# Fitting a nanobody to a thioesterase domain

An oily patch with polar edges poses two chemical problems. A binder has to cover the nonpolar side chains closely, and it has to offer new partners to any polar groups it cuts off from water. The site here, on a thioesterase domain-containing protein from Pseudomonadota, combined leucine, phenylalanine and methionine with charged residues and a polar N-terminal tail.

Target sequence: MTDQNLAAAFNDMNAPFAKMIGVKMTLVTKERLEAELLVTPDHCTVPATMHGGAMMAFADNMGGCGAFLNMPEGMMTTTVESKTNFLRPVPVGQKAFAVTEPVHIGKSLQVWKTEIRREDGKVAAIVTQTQMILAMRG

Starting nanobody: EVQLVESGGGLVQAGESLRLSCAASGSLSDVLWTGWYRQPPGKQREGVAAIVFGTPLMYAESVKGRFAISKANAKNTVYLQMNSLRPEDTAVYYCKVIDDEDEYWGQGTQVTVSS

Here is the predicted structure of the unmutated complex.
């Protein structure tokens, strides 16, 4: 079996915001997404650790992608709620790693969980977000 | 193994339309990714449009609203409708399919949009 990886294909089509913050997908399936983000000074707060808002932006992209990949034909998705628990800092110059999996996939609502980890494997943030599935009306 | 053959390219005037077709030698109903890429003269290949897991559509920002991707599973064919063409759309256009085992590319079809 050759290395089959939708992540590379997905990265070629990155949304402008995901591209701007530097999200790089490393695994894309309907049930699990993985990504990494190199923490640069532009992602940081003082004293040179990843800003909480950057963690939230990273996780929002991941959960949004999960919902996008699991929406029915002719539908769209939008974020209704996102909650983040910030647990540990991510130092500048290191990669943050996201793992995103569904908690619930329904016809009208989906709930996605993202864990952001540091290079040492410890969890930096846990995010849950609710995506609404809406009819696409042009 | 899936073989892909693109057609429908050619020389057109700015503002005109073209429809590209990509015929697959096998079924497209269970593929994970069906997409169009392009390589402009002297530039790297870039993504244009895709159908992911058979349902949601993705478009490069530069073509959104002008191009439309679709798939006819009964014909094992994916299409790219290109409207309001611009000289910047000049490129070799490639079809790409990803199934659960492999990634397949077509040989490409030239689209030239004269200014």
């Amino acid at each position: 079996m050759t290395d089959q990886n939708l992540a590379a294909a997905f990265n070629d089509m990155n949304a402008p915001f995901a591209k701007m913050i530097g999200v790089k997908m490393t695994l894309v399936t309907k049930e699990r997404l993985e990504a990494e983000l190199l923490v640069t000074p532009d992602h940081c707060t003082v004293p040179a650790t990843m800003h909480g808002g950057a963690m939230m932006a990273f996780a929002d992209n991941m959960g949004g992608c999960g919902a996008f990949l699991n929406m029915p034909e002719g539908m769209m998705t939008t974020t209704v709620e996102s909650k983040t628990n910030f647990l540990r800092p991510v130092p500048v110059g290191q990669k943050a790693f996201a793992v995103t999996e569904p908690v619930h996939i329904g016809k009208s609502l989906q709930v996605w969980k993202t864990e952001i980890r540091r290079e040492d494997g410890k969890v930096a943030a846990i995010v849950t977000q609710t995506q609404m599935i809406l009819a696409m009306r042009g | 193994e899936v073989q892909l053959v693109e057609s429908g390219g050619g020389l057109v005037q700015a503002g005109e339309s073209l429809r590209l077709s990509c015929a697959a030698s096998g079924s497209l109903s269970d593929v994970l990714w069906t997409g169009w890429y392009r390589q402009p003269p002297g530039k790297q290949r870039e993504g244009v449009a895709a159908i992911v897991f058979g349902t949601p559509l993705m478009y490069a920002e530069s073509v959104k609203g002008r191009f439309a991707i679709s798939k006819a599973n009964a014909k094992n064919t994916v299409y790219l409708q290109m409207n309001s063409l611009r000289p910047e759309d000049t490129a070799v256009y490639y079809c790409k399919v990803i199934d659960d085992e492999d990634e397949y590319w077509g040989q490409g079809t030239q689209v030239t949009v004269s200014s």

All structures and outcomes were computed, with the effect of each replacement inferred from how a model rated the predicted interface. Each variant was compared with the template, the best design up to that point. Replacements always refer to the binder, which is numbered sequentially rather than by an antibody scheme.

At the start, the binder's L32, W33 and I98 gathered around target L6, while its CDR2 loop lay against target F68 and L69.

## D102L

D102L put a nonpolar side chain in place of a CDR3 aspartate that had no steady contact with the target. The variant ranked worse. Leucine found no lasting partner either, so the contacts did not explain the decline.

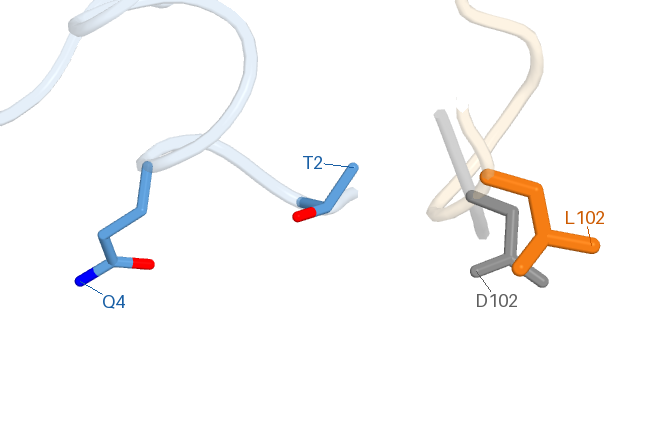
D102L near target T2 and Q4, with the old side chain in gray, the new one in orange and target residues in blue. Dashes in these pictures mark polar contacts in a single prediction; some don't hold up in repeat predictions, and the text doesn't count them.

## F53T

F53T shortened a CDR2 residue that rested against target L6, T29, K30 and L69. The predicted effect was strongly negative, and the binder could no longer be placed with confidence. Threonine was probably too small to bridge those residues as the ring had.

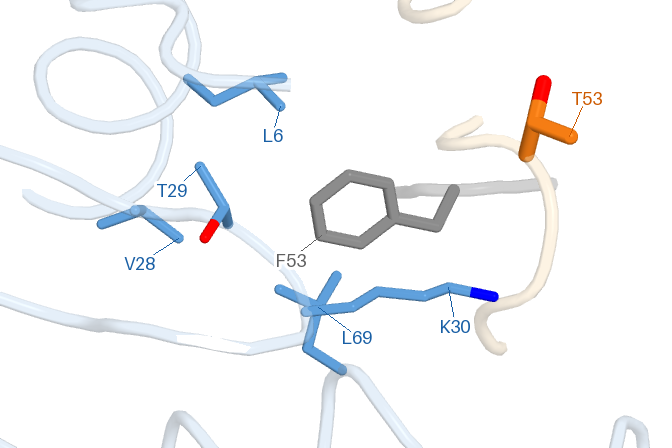
F53T with target L6, T29, K30 and L69.

## E103H

E103H removed a negative charge from CDR3, at a position with no persistent target contact. This variant ranked far worse and gave no reliable binding geometry. An indirect effect on the loop was possible, but the contacts offered no explanation.

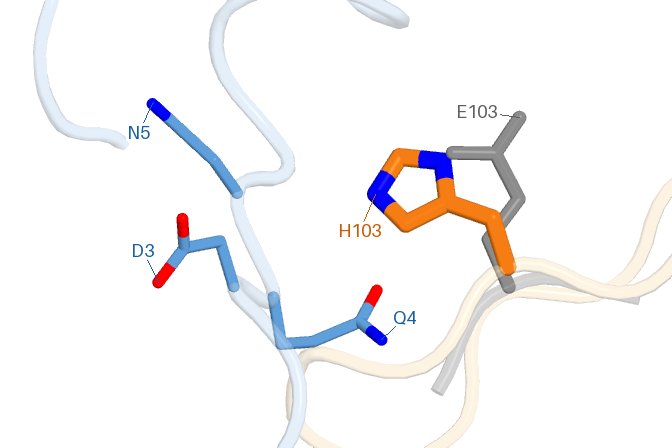
E103H, overlaid on the template's pose, near target D3, Q4 and N5.

## V52L+F53Y+I98D

V52L+F53Y+I98D altered three nonpolar contacts. V52 had touched target L69, I98 had touched target L6, and F53 had reached both, along with T29 and K30. The combination ranked far worse, and its pose was uncertain. A charge beside target L6 may have been costly, as may extra bulk in CDR2, but the effects could not be separated.

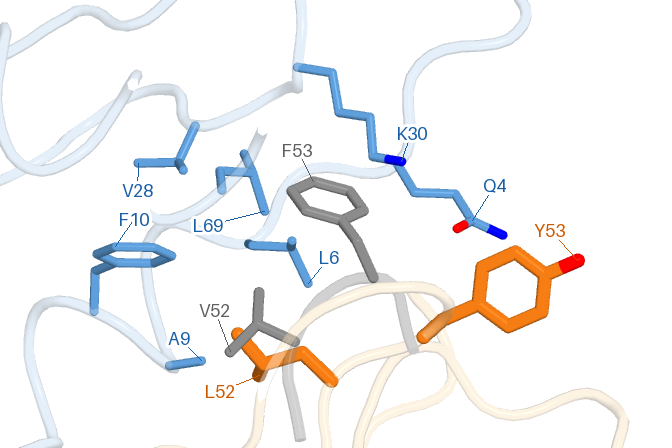
V52L and F53Y with target L6, F10, K30 and L69.

## V52Y

V52Y installed a large aromatic ring where valine had met target L69. The predicted effect was large and negative. No dependable pose emerged, perhaps because tyrosine needed more room than this spot allowed.

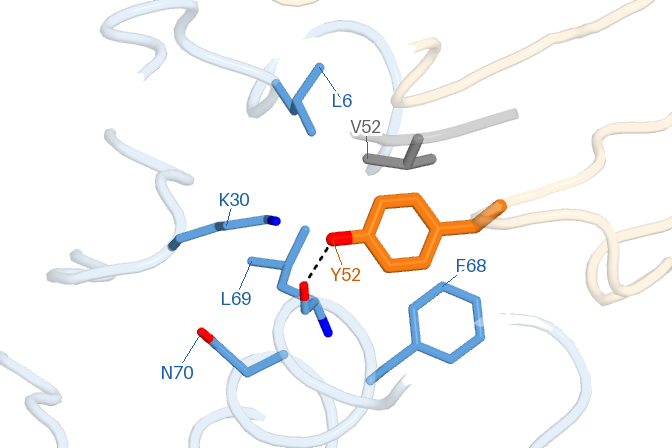
V52Y with target L6, F68 and L69.

## P56Q

P56Q exchanged a rigid CDR2 proline, which sat against target F68 and L69, for a flexible amide side chain. It ranked better and became the template. Glutamine kept both contacts, reached target M71 and formed a hydrogen bond to its backbone. It likely suited this edge of the patch because its methylenes could pack while its tip met a polar group.

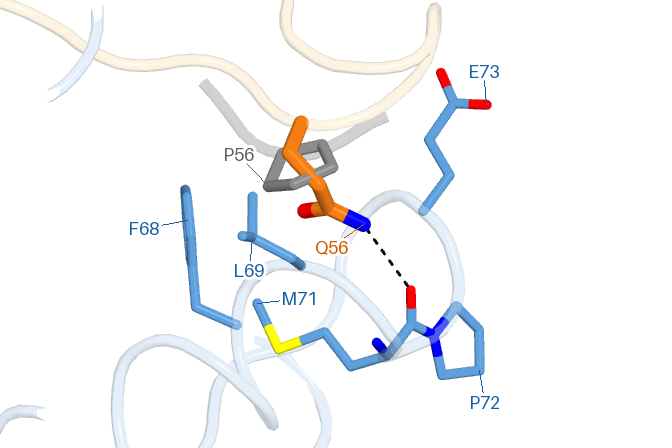
P56Q with target F68, L69 and M71.

## M58R

M58R introduced a charge where methionine had nestled among target F10, M13 and F68. The variant ranked worse. Arginine still touched F10 and M13 and hydrogen-bonded to the M13 backbone, and the backbone of binder D99 gained a bond to target T2. Contact with target F68 disappeared, however, suggesting that the new bonds did not make up for a poorer nonpolar fit.

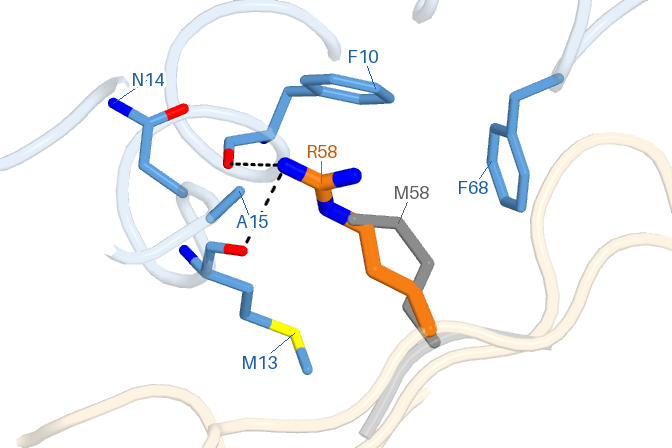
M58R with target F10, M13 and F68.

## T55V+M58V+D100F

In T55V+M58V+D100F, the outgoing threonine had touched target E73, the methionine had contacted target F10, M13 and F68, and the aspartate had grazed target T2 and Q4. The predicted effect was sharply negative, leaving the binder's position unresolved. Valine may have been too short at 58, though either of the other replacements could have contributed.

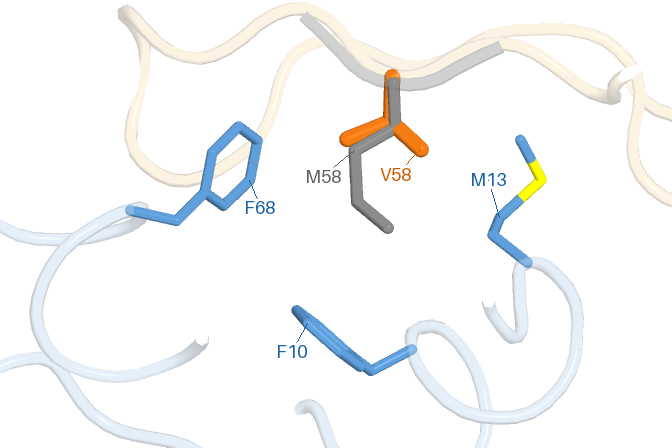
M58V, overlaid on the template's pose, with target F10, M13 and F68.

## D102Y

D102Y placed a ring at a position whose backbone, in this template, hydrogen-bonded to target Q4. The ranking was essentially unchanged, and the template stayed. Tyrosine only brushed Q4, so that bond appeared dispensable.

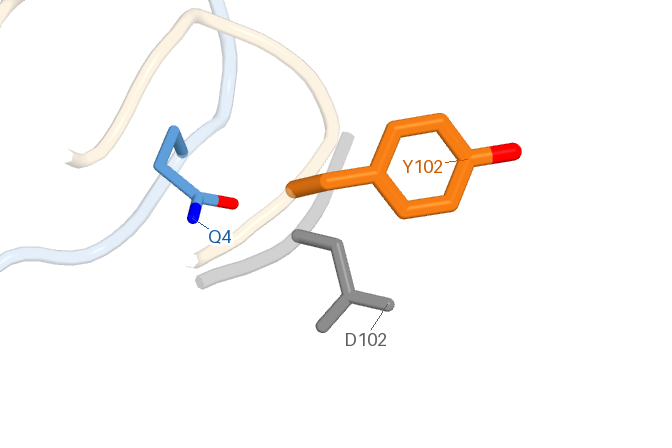
D102Y beside target Q4.

## Y59L+D99T+D100S

Y59L+D99T+D100S changed three peripheral residues. Y59 had skimmed target M13, both aspartates had skimmed target Q4, and D100 had also grazed target T2. The variant ranked better, and all three replacements were carried forward.

L59 and T99 remained marginal contacts, while the S100 backbone formed a hydrogen bond to target T2. Shedding two negative charges may have helped CDR3 settle against the target's tail, but no single replacement could be credited.

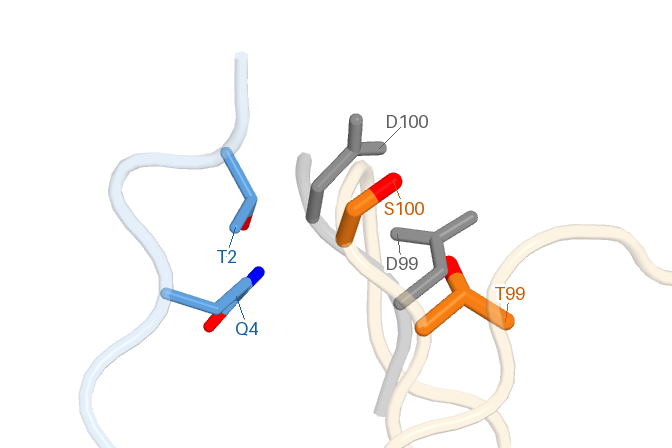
D99T and D100S with target T2 and Q4.

## T55W+L59I+S100G

T55W+L59I+S100G replaced the threonine against target E73, the leucine just touching target M13 and the serine bonded to target T2. The predicted effect was negative.

Tryptophan spread across target M71, P72 and E73, and binder Q56 gained a hydrogen bond to the target's F68 backbone. I59 remained peripheral, while G100 lost the bond to T2. A looser CDR3 was one possible cause, although the bulky ring could also have carried a cost.

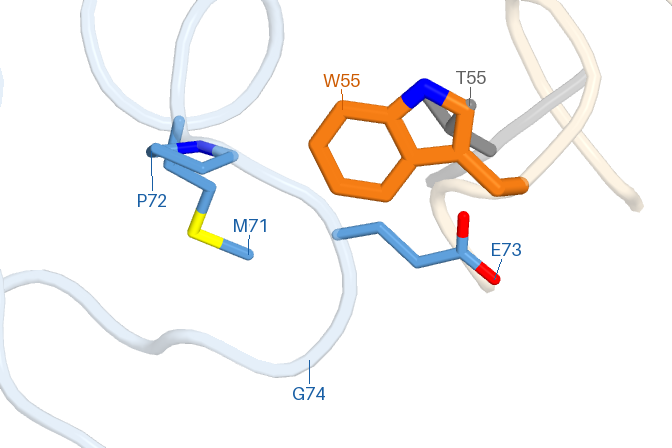
T55W with target M71, P72 and E73.

## D102S

D102S put a small neutral residue in place of an aspartate that now made only slight contact with target Q4. It ranked about level with the template and was not kept. Serine grazed target T2, and binder Y37 gained a hydrogen bond to target D12. Position 102 seemed to contribute little directly, which left the earlier penalty for leucine unexplained.

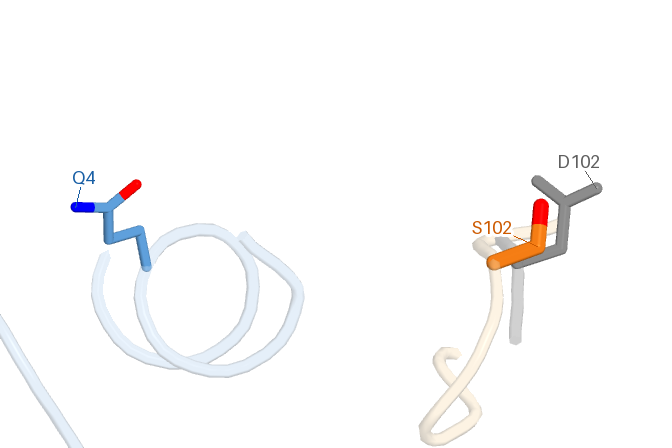
D102S beside target Q4.

## L57I+L59I+I98L

L57I+L59I+I98L swapped three side chains for their isomers. L57 and L59 had lightly touched target F68 and M13, respectively, while I98 lay against target Q4 and L6. The predicted effect was about neutral, so the template remained.

Both new isoleucines stayed marginal, L98 met target N5 and L6, and the bond from binder Y37 to target D12 reappeared. Preserving size and nonpolar character was probably enough here.

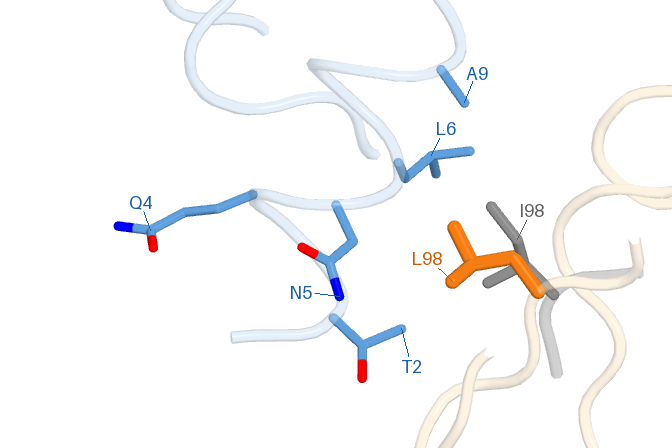
I98L with target Q4, N5 and L6.

## M58F

M58F brought an aromatic ring to the position contacting target F10, M13 and F68. It ranked far worse. Phenylalanine kept M13 and F68 but lost F10. Elsewhere, binder W33 lost target F10 and M13, and binder Q56 lost target M71, although Y37 again bonded to target D12. The rigid ring apparently disturbed its neighbors, so being nonpolar was not sufficient at this position.

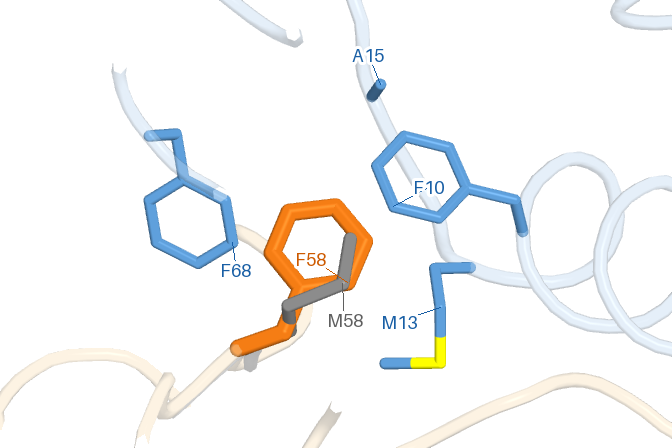
M58F with target F10, M13 and F68.

## Q56N

Q56N removed one methylene from the side chain that touched target F68 and M71 and bonded to the M71 backbone. The predicted effect was negative. Asparagine still lay against F68 and bonded to that residue's backbone instead. Like the original proline, it missed M71, which suggested that glutamine's reach mattered.

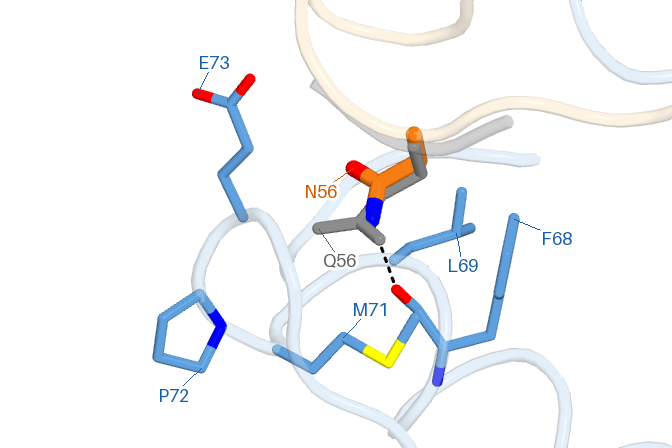
Q56N with target F68, L69 and M71.

## F53M

F53M offered a flexible chain in place of the ring spanning target L6, T29, K30 and L69. This variant ranked worse. Methionine retained only K30, and binder V52 lost target L69. Taken with the threonine result, this pointed to a need for a broad, flat side chain.

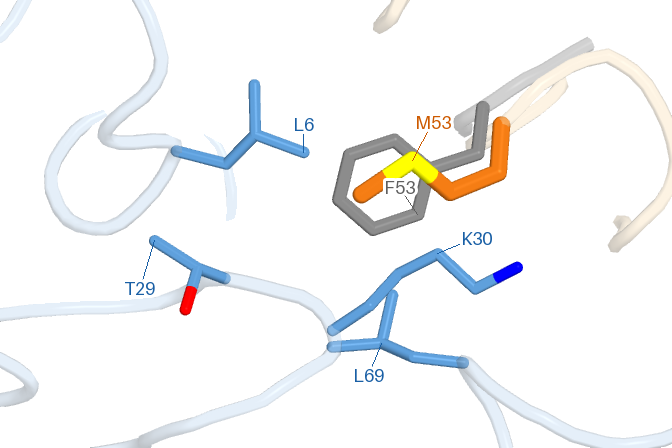
F53M with target L6, T29, K30 and L69.

## T34M

T34M lengthened a CDR1 residue that had no steady target contact. It ranked better and became the template. Methionine made no steady contact either. Binder Y37 gained its hydrogen bond to target D12, but that bond had also appeared in variants that ranked level or far worse. Better packing within the nanobody, next to W33, was a plausible but untested explanation.

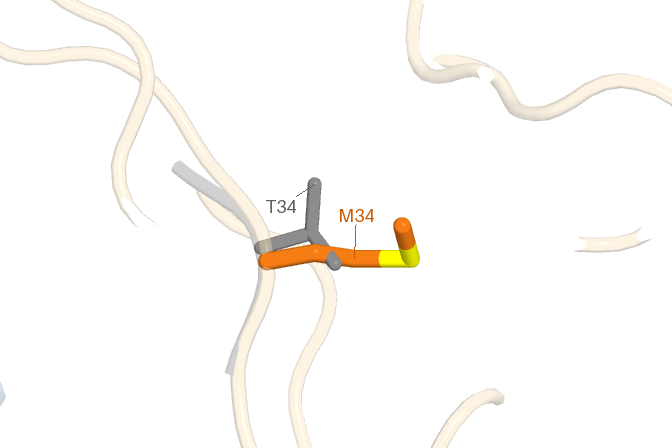
T34M, with no target residue close enough to be drawn.

## The best design

The best design carried T34M+P56Q+Y59L+D99T+D100S. It ranked far better than the starting nanobody and had a confidently predicted interface.

Final sequence: EVQLVESGGGLVQAGESLRLSCAASGSLSDVLWMGWYRQPPGKQREGVAAIVFGTQLMLAESVKGRFAISKANAKNTVYLQMNSLRPEDTAVYYCKVITSEDEYWGQGTQVTVSS

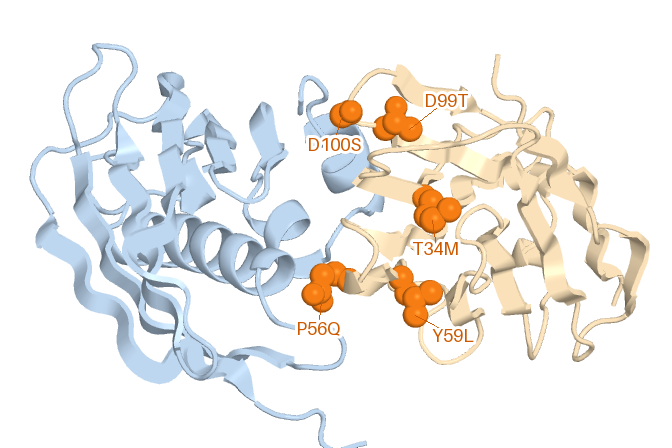
The final complex, with the target in pale blue, the binder in pale orange and side chains that differ from the start as orange spheres.

## What this target wants

The predictions favored closely fitted nonpolar side chains at the center. Binder W33 covered target L6, A9, F10 and M13, though it was never itself replaced, and L32 and I98 added contact with L6. The preferred CDR2 had a compact valine at 52 against target L69, a phenylalanine at 53 spanning target L6, T29, K30 and L69, and a flexible methionine at 58 among target F10, M13 and F68.

At the rim, they favored a glutamine at 56, long enough to bond to the target's M71 backbone. The final model also had binder Y37 and G47 hydrogen-bonded to target D12, and the binder's E101 backbone bonded to target Q4. Methionine was preferred at 34, and L59, T99 and S100 were favored as a set.

The predictions argued against tyrosine at 52, giving up the ring at 53, shortening 56, and arginine or phenylalanine at 58. They also disfavored D102L and E103H, although neither original residue had a steady contact when tested. Extra hydrogen bonds did not rescue variants that lost central packing.